Sixteen Rounds on One Binder: A Question-and-Answer Study of an NTF2-Family Interface

The target is a nuclear transport factor 2 family protein from Actinomycetes; the chain studied may be a single domain of it. The binder is a 64-residue minibinder. Every structure and every verdict on binding below is computed; none comes from an experiment.

Target sequence: MAEVQTAYRELYEAMVAADTTRLDALLDESFTLTHMTGLVQPKRDWLAAIASGQMRYHATQEASVRVKVSGEQAQLVGQNHTDATIYGSHAVWPLQLTIDYAERGRQWIALNAVATTF
Starting design: SELSKLKKKVIPILKRELKQIEKNSKKSPGYRSKAYKILKRLLKRVEKSNNLEDVKKIAAAKFI

Backbone model:
Amino acid sequence: MAEVQTAYRELYEAMVAADTTRLDALLDESFTLTHMTGLVQPKRDWLAAIASGQMRYHATQEASVRVKVSGEQAQLVGQNHTDATIYGSHAVWPLQLTIDYAERGRQWIALNAVATTF
Amino acid sequence: SELSKLKKKVIPILKRELKQIEKNSKKSPGYRSKAYKILKRLLKRVEKSNNLEDVKKIAAAKFI
């Protein structure tokens, strides 16, 4: 549980740093991000958008994190106020991420994330 | 059509996201944030658009 929350915070740190190498290591090869608009974005497209600056995460403040661990799987629901500029739209977003994790070796790897509001 | 299918997918999702923000801001009138206004504007544009590329750009508006 603490390890899953740590993986979540590392994910956000890499997002804010635009560190796509670190993000790549935290995400499953088939990872998808479902955006607030319902668009399902493949891993490679999300990382490319971050690298190009089309998706820029400036800062984040964690409001709530809940984790349910079941064996080598976990689901995390994180609620952050995230200051981001997304394709030219700058705001502080009330962003909820629902993330399915799998434990691989000594690391929790994100399998998918669904973004909604809170 | 591709346009119609995309609109039928996107519009309900945007409405749900706006309603969630509205629910959580009820306690403080006037808390319609910049994020809310952006999403509301996107919804209006999708509802009125007859242009597939327009709707694709909005659906590809990747809010995180």

The starting design has three helices and a short C-terminal tail. In the model, helix 1 lies along the target's T116, T117 and F118, with I21 also on P94. Helix 2 sets A35, I38 and L39 against W93, a large aromatic residue on a strand. The tail (A61 to I64) runs past H35, T37, L39 and Y87.

In each round, one or two changes are made to the baseline, meaning the best design so far. Changes are kept only if the result is predicted to bind better. Try answering before reading on.

1. Q: Does I21K, in the middle of helix 1, compromise recognition of the target?
A: Yes, recognition is predicted to be badly compromised, and I21 stays. In the baseline, I21 packs against the target's P94 and T117. With K21 the model finds no reliable placement for the binder. A likely reason is that lysine puts a charge where a greasy side chain was packed.

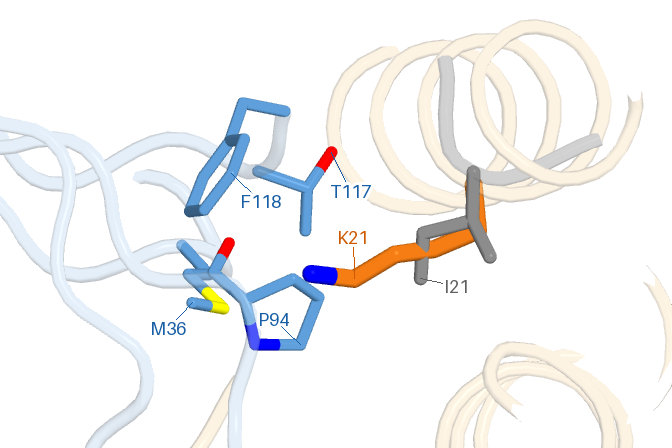
Close-up of I21K laid onto the earlier design's pose, with the old side chain gray, the new one orange, and target residues M36, P94, T117 and F118 blue. Dashes in these pictures mark polar contacts in a single prediction; the description keeps to bonds found in a majority of the models.

2. Q: Characterise the binding outcome of N24Y + K62Q, one change in helix 1 and one in the tail.
A: Strongly impaired binding, by prediction; neither change is kept. N24's side chain hydrogen-bonds to the backbone of the target's F118 and packs on that residue, while K62 packs on H35, L39, Q41 and Y87. The variant has no trustworthy pose, so its contacts cannot be compared. The changes came together, so the blame cannot be divided.

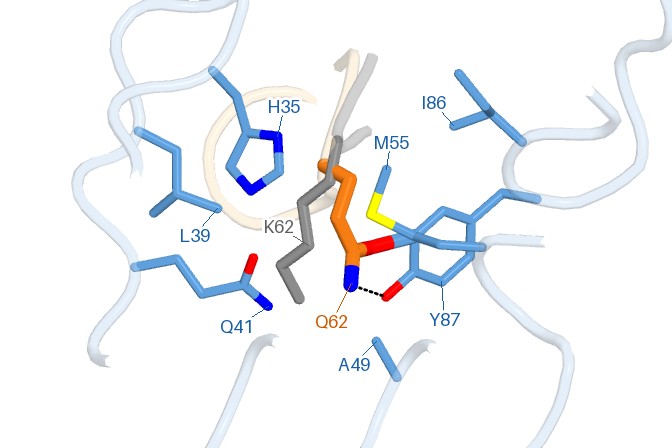
Close-up of K62Q with target residues H35, L39, Q41, A49, M55, I86 and Y87.

3. Q: Would R32F + D54E, in helices 2 and 3, hurt how this binder sticks to the target?
A: No, the pair is predicted to help, and both changes join the baseline. R32 had no steady contact with the target, whereas F32 packs on H81, V92, W93 and P94. Residue 54 touches nothing steadily before or after. The contacts therefore point to F32, probably because an aromatic ring suits this largely nonpolar patch, but E54 was never tested alone.

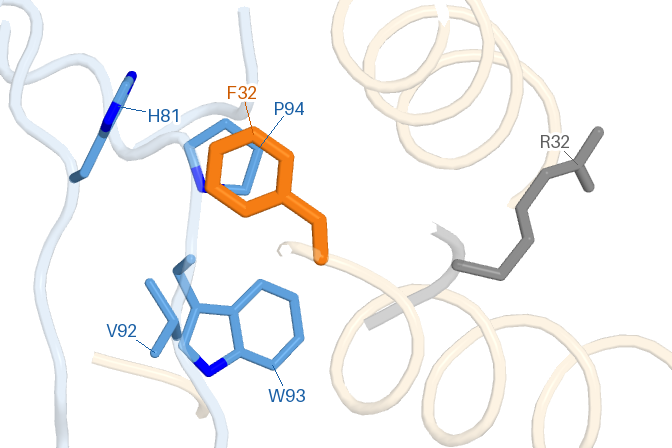
Close-up of R32F, with the old binder laid onto the new pose and target residues H81, V92, W93 and P94.

4. Q: True or false: the A35R variant, changed in helix 2, binds the target less tightly than the baseline does.
A: True; it is predicted to bind far less tightly, and A35 remains. A35 is a small residue resting on the target's W93. With R35 no dependable pose emerges. Arginine is both bulky and charged, and either property could be what this close contact cannot accept.

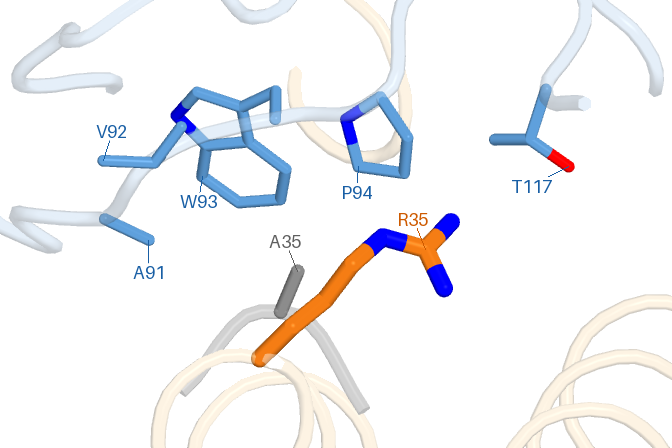
Close-up of A35R with target residues A91, V92, W93, P94 and T117.

5. Q: Can E17I + F32I, in helices 1 and 2, be regarded as beneficial for engagement of the target?
A: No, the pair is predicted to be strongly detrimental, and the baseline stands. E17's side chain hydrogen-bonds to T117; I17 still packs on M36 and T117 but cannot make those bonds. I32 loses all of F32's steady contacts. Either loss could matter, and this round does not separate them.

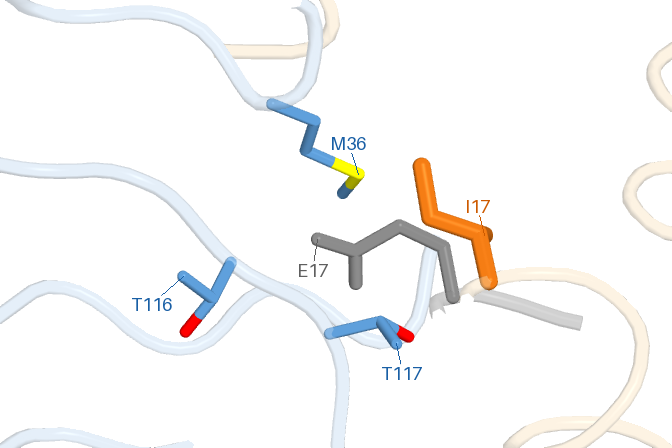
Close-up of E17I with target residues M36, T116 and T117.

6. Q: Does Y31K + F63M, in helix 2 and the tail, compromise recognition of the target?
A: No, recognition is predicted to improve, and both changes are carried forward. Y31 packed on H81 and V92; K31 keeps that packing and adds a hydrogen bond to H81. M63 still packs on M36, T37 and W93, as F63 did, and its backbone now bonds to H35. Both positions gain a polar contact without losing packing, but their shares of the benefit are unknown.

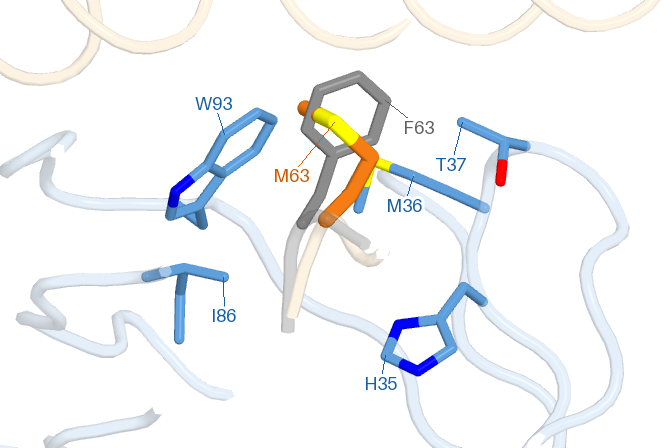
Close-up of F63M with target residues H35, M36, T37, I86 and W93.

7. Q: Characterise the binding outcome of A60S + I64P, at the end of helix 3 and in the tail.
A: Essentially unchanged binding, by prediction, so the baseline is kept. Residue 60 only grazes L39 with either side chain. P64 keeps I64's packing on I86 and W93 but gives up A84, L95 and a backbone hydrogen bond to H35. The contacts alone would suggest a loss, so they do not explain the result.

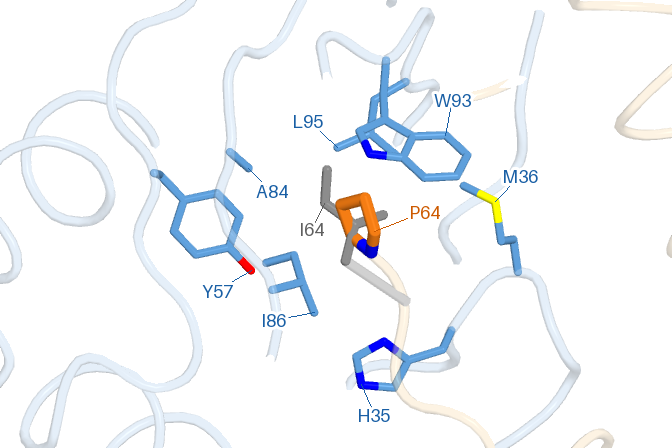
Close-up of I64P with target residues H35, M36, Y57, A84, I86, W93 and L95.

8. Q: Would I21A, in helix 1, hurt how this binder sticks to the target?
A: Yes, it is predicted to hurt badly, and I21 stays. I21 now packs on W93, P94 and T117, while A21 has only a glancing contact with T117. Alanine is nonpolar too, so the likely problem is size: it is too small to fill the space isoleucine occupies.

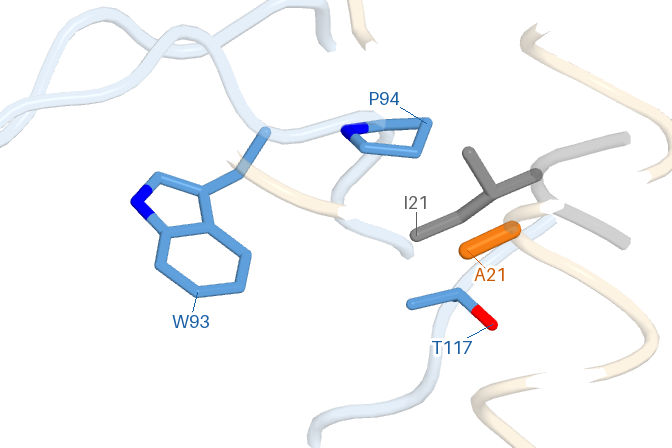
Close-up of I21A with target residues W93, P94 and T117.

9. Q: True or false: the A61V variant, changed in the tail, binds the target less tightly than the baseline does.
A: False; binding is predicted to be roughly equal, and the baseline keeps A61. The contact here is a hydrogen bond from the binder's backbone to T37, and it survives the change. That fits the result, since the side chain is not what makes the bond.

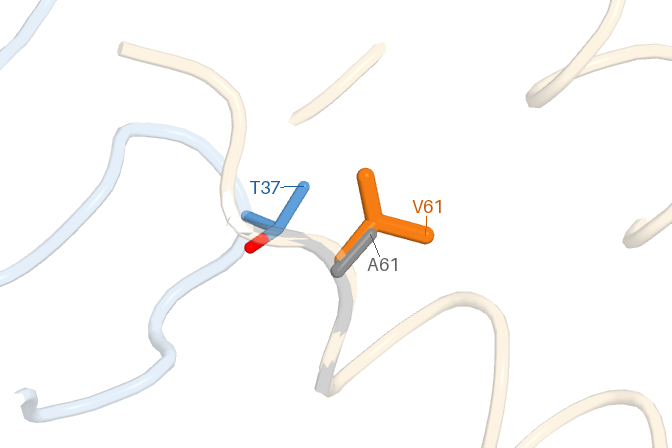
Close-up of A61V with target residue T37.

10. Q: Can F32L + A59V, in helices 2 and 3, be regarded as beneficial for engagement of the target?
A: No, the pair is predicted to be detrimental, and neither change is kept. L32 has no steady contact, so F32's packing on H81, V92, W93 and P94 is gone. V59 gains packing on T37 and L39 and a backbone bond to T37. Those gains evidently do not rescue the pair, though the two effects cannot be separated.

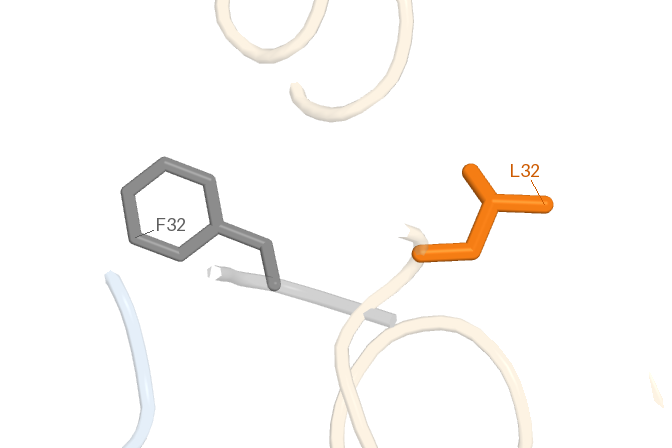
Close-up of F32L, with the old binder laid onto the new pose and no target residue close enough to be drawn.

11. Q: Does K31R, in helix 2, compromise recognition of the target?
A: Yes, recognition is predicted to suffer, and K31 stays. R31 keeps the hydrogen bond to H81 and adds one to Q61, but it no longer packs on V92. The positive charge is the same, so the lost packing may cost more than the extra bond returns.

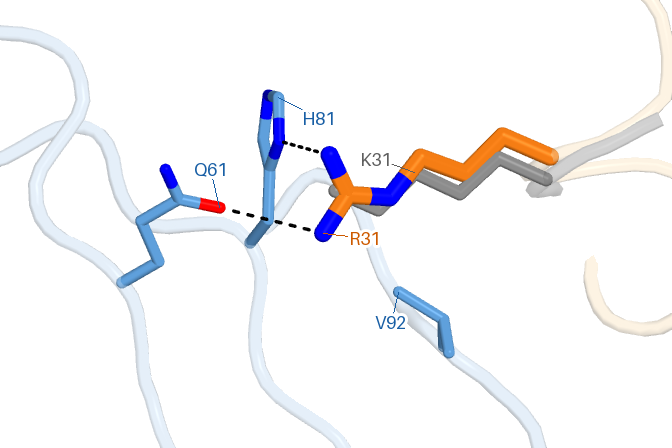
Close-up of K31R with target residues Q61, H81 and V92.

12. Q: Characterise the binding outcome of E17T + A61I, in helix 1 and the tail.
A: Unchanged binding, by prediction, so neither change is adopted. T17 packs on T117 but loses E17's hydrogen bonds there. Nearby, Q20 picks up bonds to T117, which may compensate. I61 keeps the backbone bond to T37.

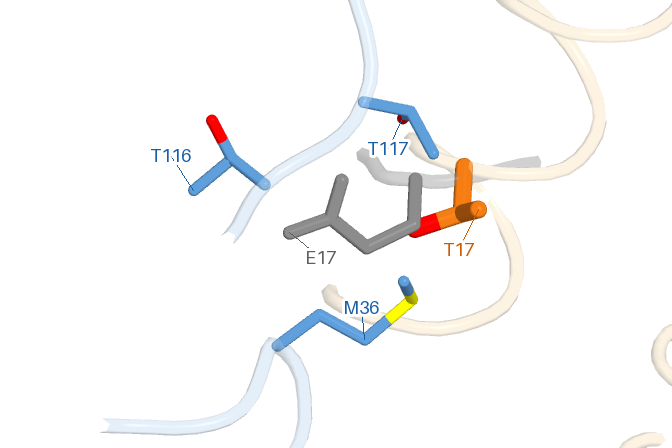
Close-up of E17T with target residues M36, T116 and T117.

13. Q: Would F32W + A61V, in helix 2 and the tail, hurt how this binder sticks to the target?
A: Yes, it is predicted to hurt, and the baseline stands. A61V alone made no real difference in round 9, so suspicion falls on W32. Yet W32 packs on the same four residues as F32, so its own contacts do not explain the loss. Tryptophan's extra bulk may disturb the fit; E17, I21 and N24 each lose a contact.

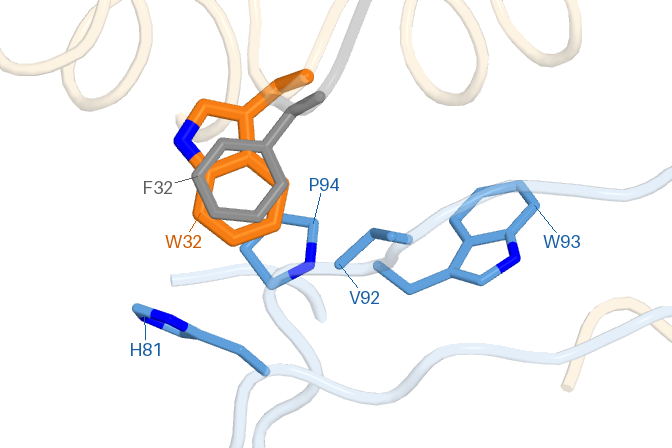
Close-up of F32W with target residues H81, V92, W93 and P94.

14. Q: True or false: the K31F + F32L variant, with both changes in helix 2, binds the target less tightly than the baseline does.
A: True; it is predicted to bind far less tightly, and both original residues stay. Neither F31 nor L32 holds a steady contact, so the hydrogen bond to H81 and the packing around V92 and W93 from these positions vanish together. An aromatic ring at 31 does not stand in for one at 32.

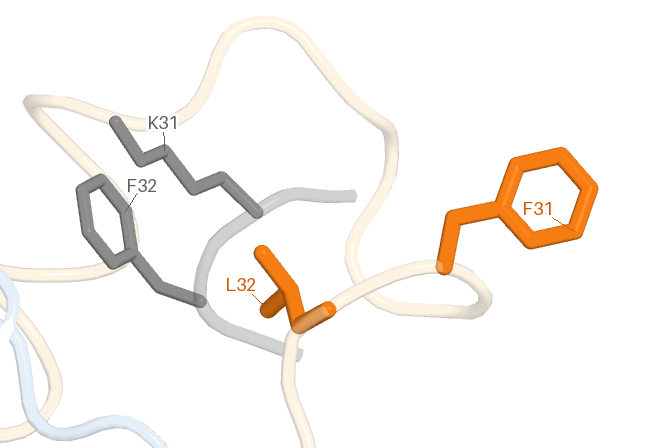
Close-up of F32L and K31F, with the old binder laid onto the new pose and no target residue close enough to be drawn.

15. Q: Can E17K, in helix 1, be regarded as beneficial for engagement of the target?
A: Yes, it is predicted to be beneficial, and K17 joins the baseline. E17's bonds to T117 give way to one from K17 to T116, with packing on M36 and T117. Q20 gains a bond to T117, while I21, N24 and L39 each lose a contact. The contacts are traded rather than plainly increased, so they do not fully explain the gain.

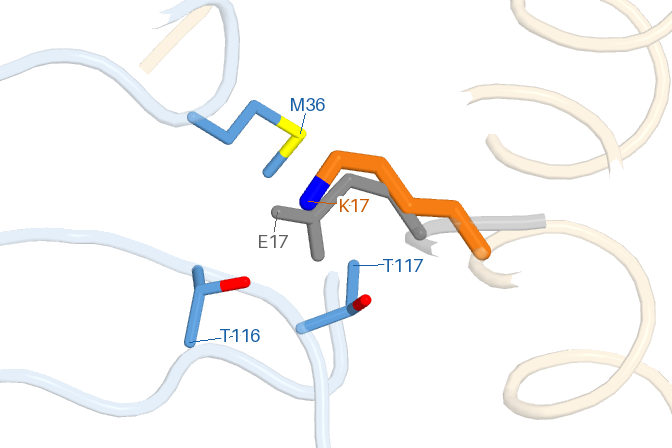
Close-up of E17K with target residues M36, T116 and T117.

16. Q: Does Q20S, in helix 1, compromise recognition of the target?
A: Yes, recognition is predicted to be compromised, and Q20 stays. S20 still hydrogen-bonds to T117 and adds a bond to the backbone of F118, but it loses the packing on F118. Serine is shorter than glutamine, so it probably covers less of the surface.

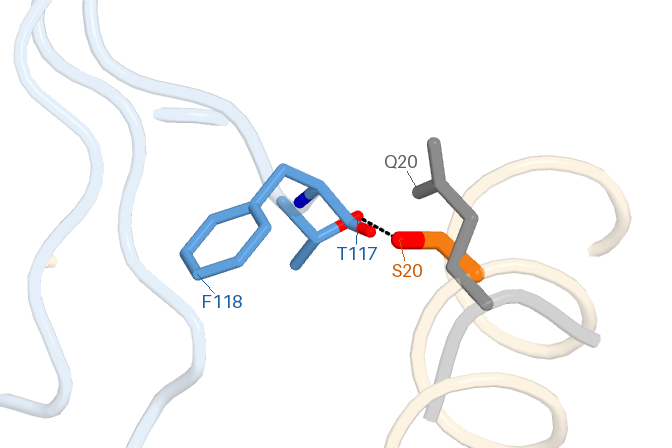
Close-up of Q20S with target residues T117 and F118.

The best design is therefore the baseline from round 15, carrying E17K, Y31K, R32F, D54E and F63M. It is predicted to bind far better than the starting design, with a confidently modelled interface.

Final design: SELSKLKKKVIPILKRKLKQIEKNSKKSPGKFSKAYKILKRLLKRVEKSNNLEEVKKIAAAKMI

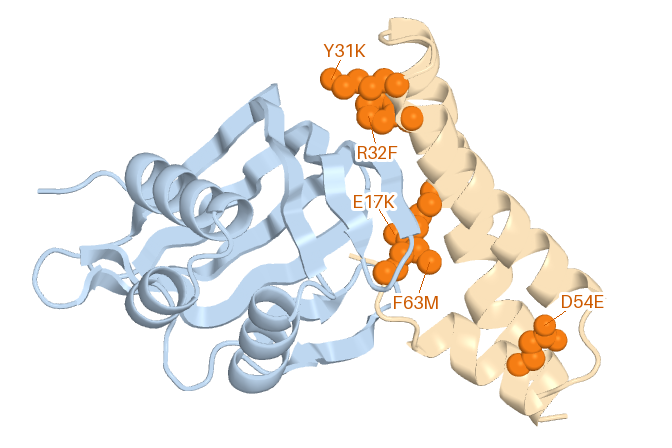
The whole final complex, with the target pale blue, the binder pale orange, and side chains that differ from the start shown as orange spheres.

What does this target want from a binder? The predictions favor a nonpolar core around W93 and P94. Position 21 needs a side chain that is both greasy and large enough: lysine and alanine both fail. Position 35 should stay small and uncharged. At 32, phenylalanine is the best choice seen; isoleucine, leucine and tryptophan all appear in weaker variants, though always alongside another change.

Around that core, polar groups help. Lysine at 31 pairs a bond to H81 with packing on V92, and arginine is predicted to do less well. Facing T116 and T117, position 17 favors lysine and tolerates glutamate, and apparently threonine; isoleucine appears only in a failed pair. Glutamine at 20 both bonds to T117 and covers F118. N24 and K62 are best left alone, though they were only changed together. In the final model K62 also forms a salt bridge with the target's D45.

The tail is more forgiving. Position 61 accepts valine, and apparently isoleucine, while its backbone holds T37. Methionine at 63 suits M36, T37 and W93, but was tested only with Y31K. Above all, avoid putting charge or excess bulk against W93, or leaving the space beside P94 unfilled.